Shaping a minibinder against a phage tail assembly protein

The target, a phage tail assembly protein from Comamonadaceae, has the sequence: MSTAKQSNENAAPTQAPTPIPVPAAIAVAAARKFVTLTLETPIQRGEQTITSIQLMKPRTGDLRGLSLGEVSMMKTDAVAELLLRITVPSLLKHEVAEMDVADLINCAVEITGFFASKADMASPTA

The starting design, a minibinder of 63 residues in three helices, has the sequence: MAFKLKLKEDNWTFLELLEYLLRILRKEEREAEKNGEDSSEISKKIRKYLRYERRFKKILANA

Backbone model:
């Protein structure tokens, strides 16, 4: 049974590490970085349950309006606001406000990894 | 973990939040040991977050 086109709806066919964005792939390696976190406490969104999220590497626009001092110290207000901008699926304000403390900490850790390309990545180890 | 932090009321530094979480985990570890329950997973989390705490202190000292 060959259905019409299975182009994307499941996106299933494959996402092999994609050629895609190839063109941008060269630049992308840095621009499209993300990490995946499995939440200790899944977030309920009505009928959906979010069990894991992706944190995209913040771009300058994602930091706009945030206190750089607070972001540098990973203060909770700054981290929470950044999460609204860089999570996939995008988290809602009340979801972040009710986030498990362990999950919030894990997010902050990953965010520091993105910023560490200045300090820690100068001598990163893996 | 039923205990939720209300971010709107307190703007914690990351280290303060880590210390708070470690306090909760140590309490859970002590209760598990007291009840004769397996605390190894809790202990692993404690070691993980202590490592994060040490790492962040180093980052802050360098930045």
């Amino acid at each position: 049974m060959s259905t019409a086109k299975q182009s994307n709806e499941n996106a299933a066919p494959t996402q092999a590490p994609t050629p895609i964005p190839v063109p941008a792939a060269i630049a992308v390696a840095a621009a499209r970085k993300f990490v995946t976190l499995t939440l200790e406490t899944p977030i309920q969104r009505g009928e959906q349950t979010i069990t894991s999220i992706q944190l995209m590497k913040p771009r300058t626009g994602d930091l706009r309006g945030l206190s750089l001092g607070e972001v540098s110290m990973m203060k909770t207000d700054a981290v929470a606001e950044l999460l609204l901008r860089i999570t996939v699926p995008s988290l809602l304000k009340h979801e972040v406000a009710e986030m498990d403390v362990a999950d919030l900490i894990n997010c902050a850790v990953e965010i520091t990894g993105f910023f560490a390309s200045k300090a820690d990545m100068a001598s990163p180890t893996a | 973990m039923a205990f939720k932090l209300k971010l709107k009321e307190d703007n914690w530094t990351f280290l303060e939040l880590l210390e708070y979480l470690l306090r909760i985990l140590r309490k859970e570890e002590r209760e598990a040991e007291k009840n004769g329950e397996d605390s190894s997973e809790i202990s692993k989390k404690i070691r993980k977050y202590l490592r994060y705490e040490r790492r962040f202190k180093k980052i802050l000292a360098n930045a």

The site on the target is mostly helical. Its nonpolar side chains include M73, M74, V79, V101, L104, I105, V109 and F115, interspersed with the polar S72, T76, N106 and T112 and the charged E40, K75 and D77. All structures and binding effects described here are computed predictions, and none has been measured.

Each candidate is compared with the parent, the best design so far, and its edits are carried forward only if it is favored. The first parent is the starting design, which the calculation cannot place reliably on the target.

The first candidate carries K4Y and K6R in binder helix 1, and the calculation is indifferent to it. One lysine becomes aromatic and the other keeps its positive charge, but the binder's placement stays uncertain, so no contacts can be assigned.

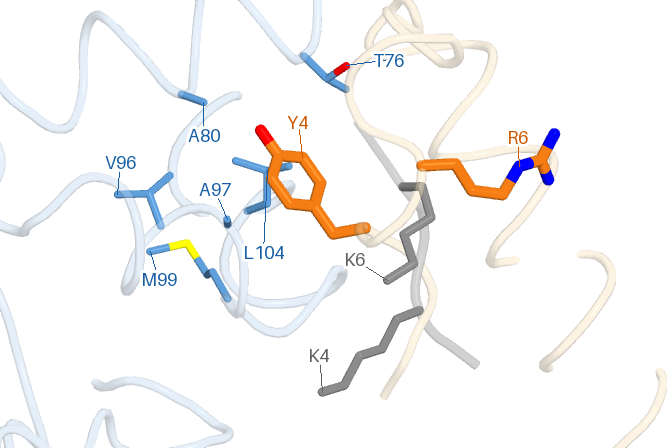
K4Y and K6R near target T76, A97 and M99, with the old binder overlaid on the new pose, old side chains in gray, new ones in orange and target residues in blue. The close-ups each come from a single predicted structure, whose polar contacts are dashed; only those that persist from model to model count as bonds in the text.

L7Y in helix 1, with Y20L in helix 2, comes out about level with the parent. The pair effectively moves an aromatic ring from one helix to another, and neither arrangement yields a defined complex.

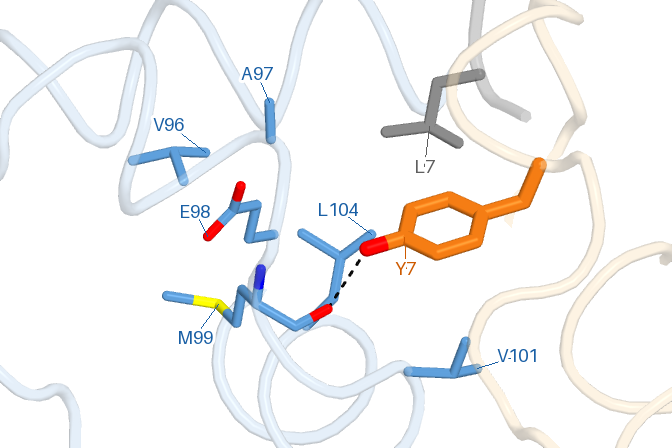
L7Y near target A97, M99 and V101, with the old binder overlaid on the new pose.

Combining L5W in helix 1 with N11E in the following loop is neither favored nor disfavored. With a larger nonpolar side chain and an added negative charge, the binder still has no dependable position.

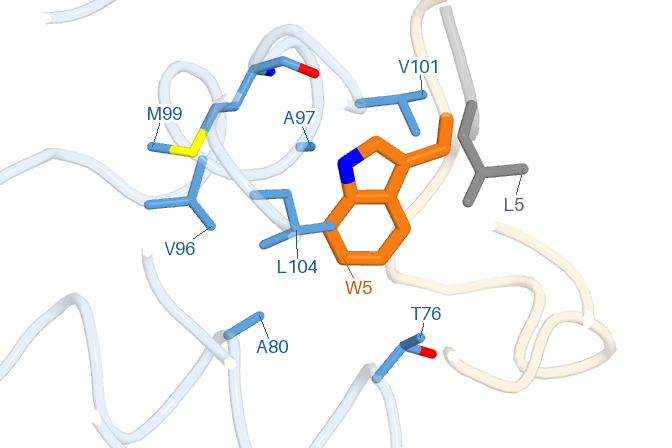
L5W with target T76, A80, V101 and L104.

The single edit L21Y, in helix 2, is favored by the calculation. A defined complex now appears, in which binder Y21 lies against target V101, A102 and I105. The broad ring plausibly covers this nonpolar patch more fully than a branched leucine can, helping to fix the binder's orientation. This candidate becomes the parent.

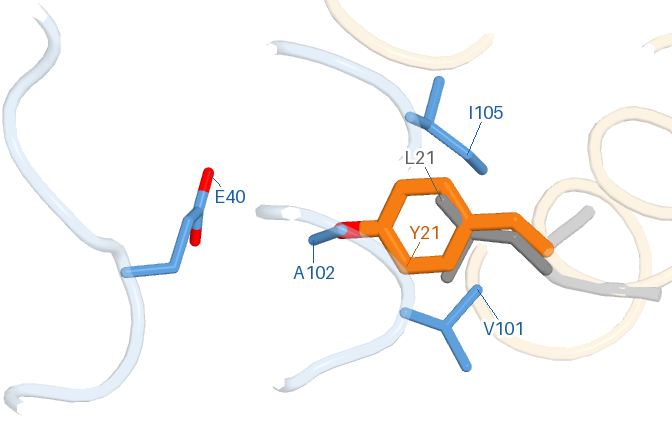
L21Y with target E40, V101, A102 and I105.

I59Y, in helix 3, makes no appreciable difference. The isoleucine rests on target M121, whereas the tyrosine makes a hydrogen bond to the backbone of target S72. Elsewhere, binder K4 loses its packing and salt bridge with target E98, and binder F56 leaves target M73. The gain and the losses may offset each other, and the parent is retained.

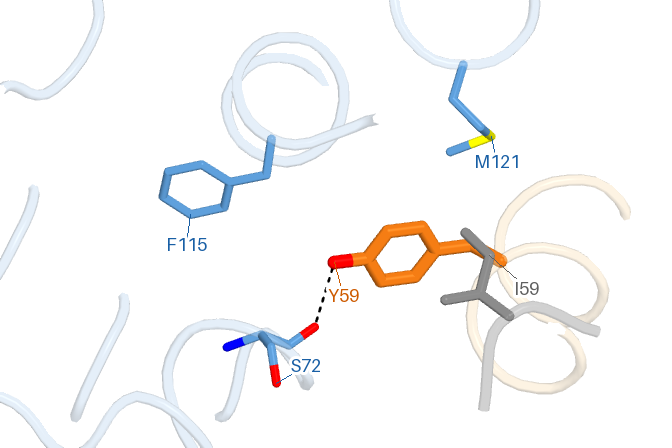
I59Y with target S72, F115 and M121.

The calculation disfavors a candidate bearing L17P in helix 2 and K45T and Y49N in helix 3. In the parent, binder L17 sits against target V101, L104 and I105, binder K45 forms a salt bridge with target E40, and binder Y49 lies on target I105 while hydrogen bonding to N106. After the edits, no reliable pose remains. Proline tends to disrupt a helix, threonine has no charge and asparagine has no ring, so any of them could be responsible.

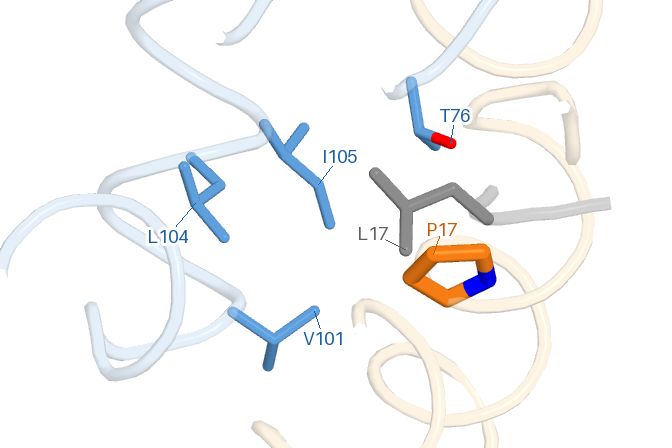
L17P with target T76, V101, L104 and I105.

K45Y on its own is also disfavored. A neutral tyrosine cannot reproduce the lysine's salt bridge to target E40, and the binder's placement again becomes uncertain. Because nothing else is edited, the result suggests that this charge pair helps hold helix 3 in position, although the bulk of the ring may also interfere.

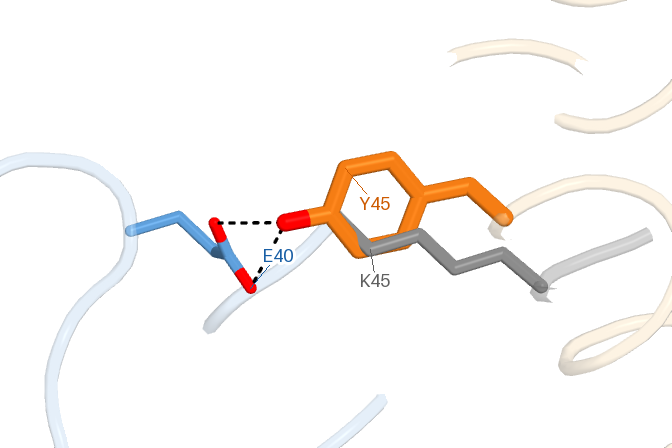
K45Y with target E40.

E9F in helix 1, L18I in helix 2 and I59Y in helix 3 are together favored, and all are carried forward. The binder shifts on the target. Where E9 had no consistent partner, F9 meets target V101, and I18 keeps the leucine's contact with target I105. Y59 gives up the isoleucine's contact with target M121, bonds to the S72 backbone and now also nestles against M74, T112 and F115. Binder L5 gains target A80 and K93, and binder L7 gains A97, while binder K4 and N11 part from target E98 and K75, respectively. Broader nonpolar burial is a likely explanation. Since I59Y alone was neutral, any benefit from it appears to depend on the accompanying edits.

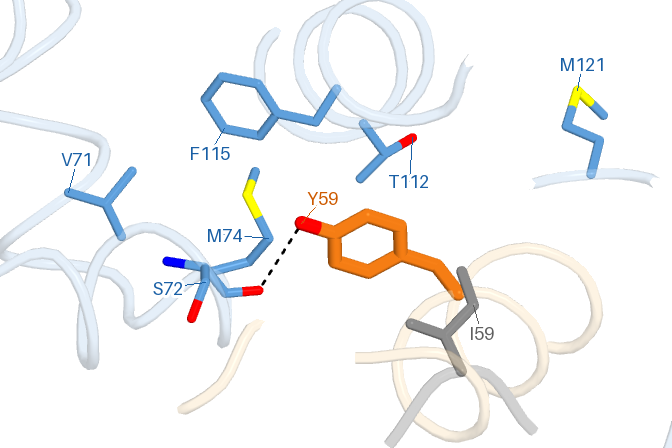
I59Y with target S72, M74, T112, F115 and M121.

The pair L7N, in helix 1, and K48E, in helix 3, is disfavored by the calculation. Binder L7 lay against target T76, A80 and A97, and binder K48 grazed target N106, but neither replacement holds a steady contact. Binder L5 moves from target A80 and K93 to L104, which binder L17 loses. The cost may come from making a packing residue polar, from adding negative charge in the vicinity of target E40, or from both.

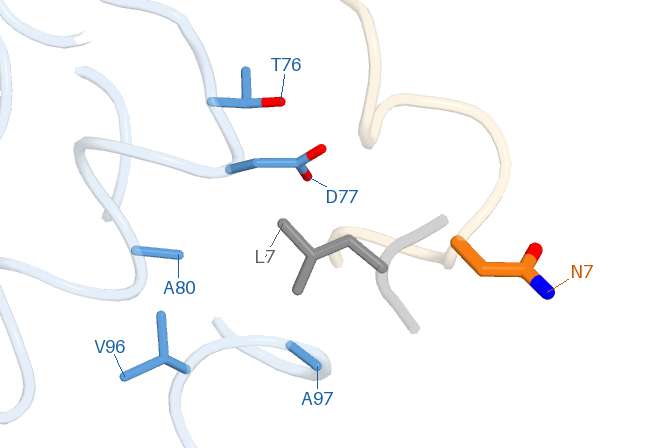
L7N with target T76, A80 and A97.

A candidate with L5A in helix 1 and K48R and Y52F in helix 3 is likewise disfavored. Alanine gives up the leucine's contacts with target A80 and K93, and binder L7 loses target T76 and A97. Yet R48 forms a salt bridge with target E40, F52 stays on target V109 as the tyrosine did, and binder Y49 and R55 gain hydrogen bonds to the target's A102 backbone and T112, respectively. The contacts do not single out a cause, but they show that added polar links need not improve a design.

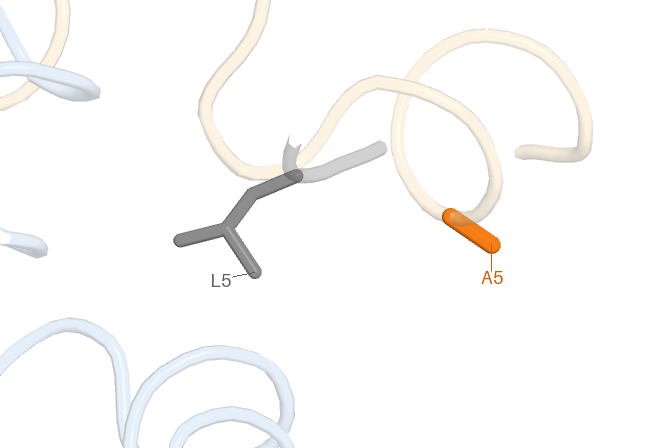
L5A, with the old binder overlaid on the new pose and no target residue near enough to draw.

T13L, in the loop before helix 2, and Y59M leave the prediction essentially unchanged. Binder T13 only brushed target K75 and T76, while L13 leans on M73 and K75. Binder M59 keeps target M74 and T112 but loses F115 and the bond to S72. Other contacts rearrange, with binder W12 replacing L7 against target T76. Better loop packing may compensate for the missing ring, or methionine may simply be an adequate substitute. Neither edit is kept.

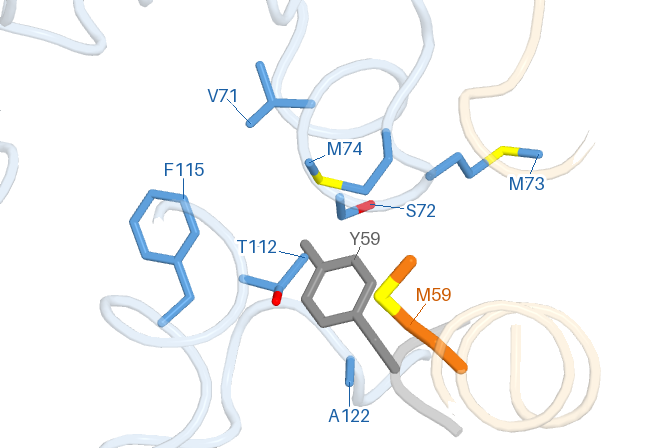
Y59M with target S72, M74, T112 and F115.

F14D in helix 2, together with Y59N and N62Y in helix 3, is strongly disfavored. In the parent, binder F14 is surrounded by target M74, K75, T76, V79, L104, I105 and A108, binder Y59 covers the patch around target T112, and binder N62 has no lasting contact. The edited binder cannot be placed with confidence. Burying aspartate in a largely nonpolar pocket would strip water from its charge, which makes F14D the leading suspect, though its effect is not isolated.

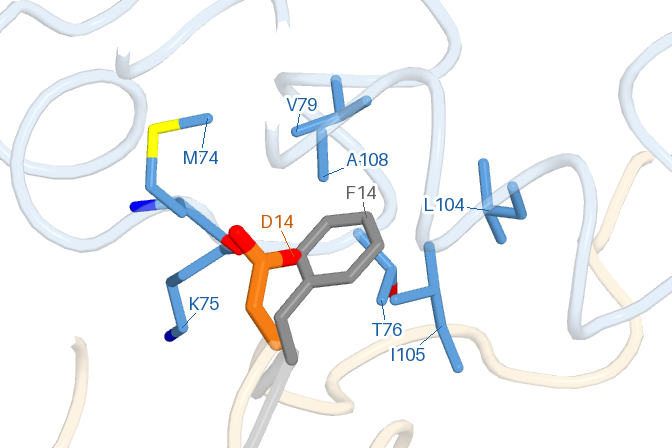
F14D with target M74, V79, L104, I105 and A108.

The calculation favors D10R in helix 1 combined with A63Q at the C terminus, and this candidate becomes the parent. Binder D10 sat close to the like charge of target D77, whereas R10 lightly touches T76 and D77. Binder A63 just reached target S72, and the longer Q63 rests on M73. Salt bridges form from binder K6 to target E98 and from binder K48 to target E40, which also accepts a hydrogen bond from binder Y49, while binder L5 and L7 lose some packing. Relief of repulsion and the new terminal contact may both contribute.

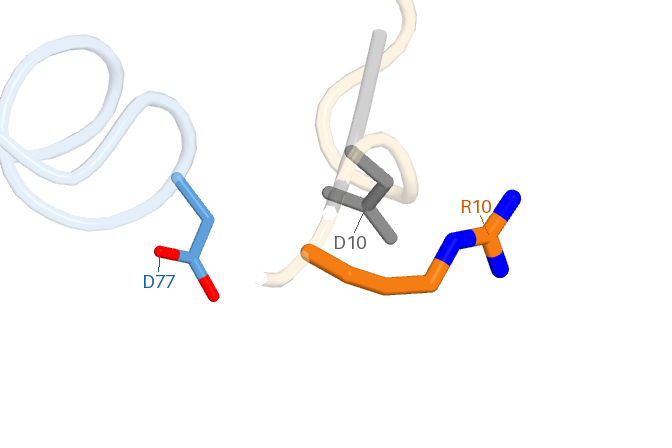
D10R with target D77.

F9L in helix 1 with L17Q in helix 2 is heavily disfavored. Binder F9 has only a marginal contact with target T76 in this parent, and L9 has none that persists. Position 17 changes more: glutamine trades the leucine's packing against target V101, L104 and I105 for a hydrogen bond to T76. Binder Y49 also loses its bond to target E40. The new polar contact probably cannot repay the loss of nonpolar burial at the center of the interface.

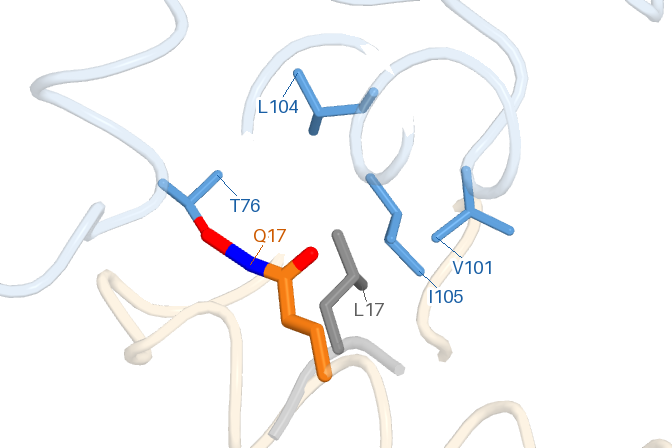
L17Q with target T76, V101, L104 and I105.

L5M in helix 1 and T13S in the loop are favored, and both pass into the parent. Binder L5 skimmed target A97 and E98, while M5 has no regular partner. Binder T13 lay on target K75, while S13 only grazes T76. The salt bridges of binder K6 and K48 disappear, as does the bond from binder Y49 to target E40. These contacts do not explain the improvement.

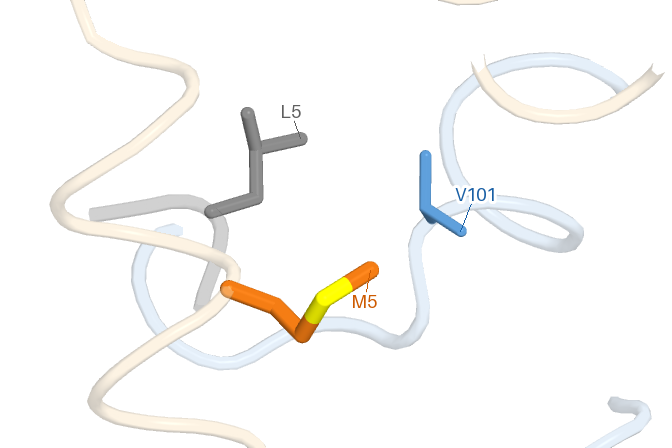
L5M near target V101, with the old binder overlaid on the new pose.

R10L in helix 1 with Y21T in helix 2 is disfavored by the calculation. Binder L10 exchanges the arginine's glancing contact with target D77 for a hydrogen bond from its own backbone to target T76. The small T21 scarcely reaches target V101 and I105, where the tyrosine covered both along with A102. Binder F14 gains contacts with target M74 and K75, binder K48 replaces K45 at target E40, and binder Y49 loses its bond to target N106. Uncovering the nonpolar patch is a plausible cause, consistent with the earlier effect of L21Y alone.

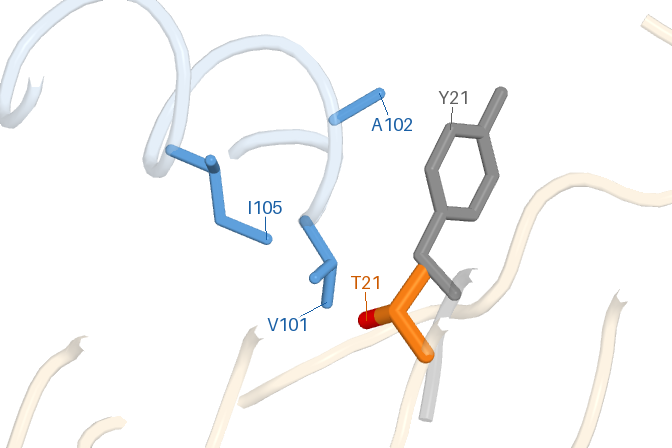
Y21T with target V101, A102 and I105.

The best design overall carries L5M, E9F, D10R, T13S, L18I, L21Y, I59Y and A63Q. It is strongly favored over the start and has a confidently predicted interface.

Its sequence is: MAFKMKLKFRNWSFLELIEYYLRILRKEEREAEKNGEDSSEISKKIRKYLRYERRFKKYLANQ

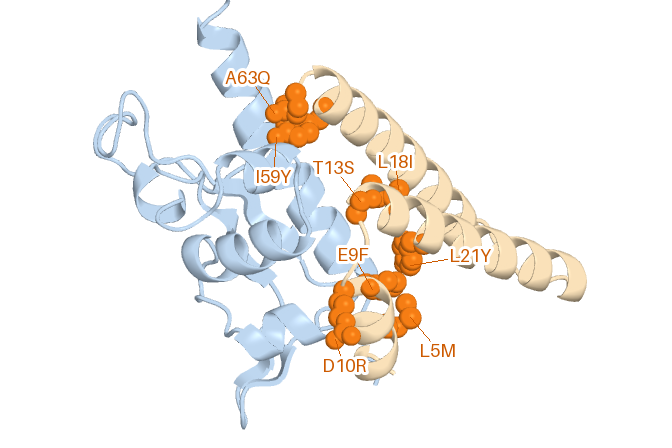
The whole final complex, with the target in pale blue, the binder in pale orange and side chains that differ from the start as orange spheres.

Against this target, the predictions favor a nonpolar face on binder helix 2. F14 fills the pocket lined by target M74, V79, L104 and A108, while the aliphatic L17 and I18 and the aromatic Y21 cover the surface around target V101 and I105. Helix 3 extends the interface with rings, placing Y49 at target I105 and N106, Y52 on V109, and F56 and Y59 on M74 and T112, with Y59 also bonding to the S72 backbone. Binder L60 and Q63 finish this edge at target M73.

At the rim, the predictions favor lysine at binder position 45, opposite target E40, and, less certainly, arginine over aspartate at position 10, near target D77. Positions 21 and 45 have the most direct support, because each changed the outcome when edited alone. The changes to avoid are loss of the charge at 45 and, judging from combined edits, charged or polar residues at 14 and 17, proline within helix 2, and a small side chain at 21. An extra hydrogen bond or salt bridge is not expected to make up for leaving the target's nonpolar center uncovered.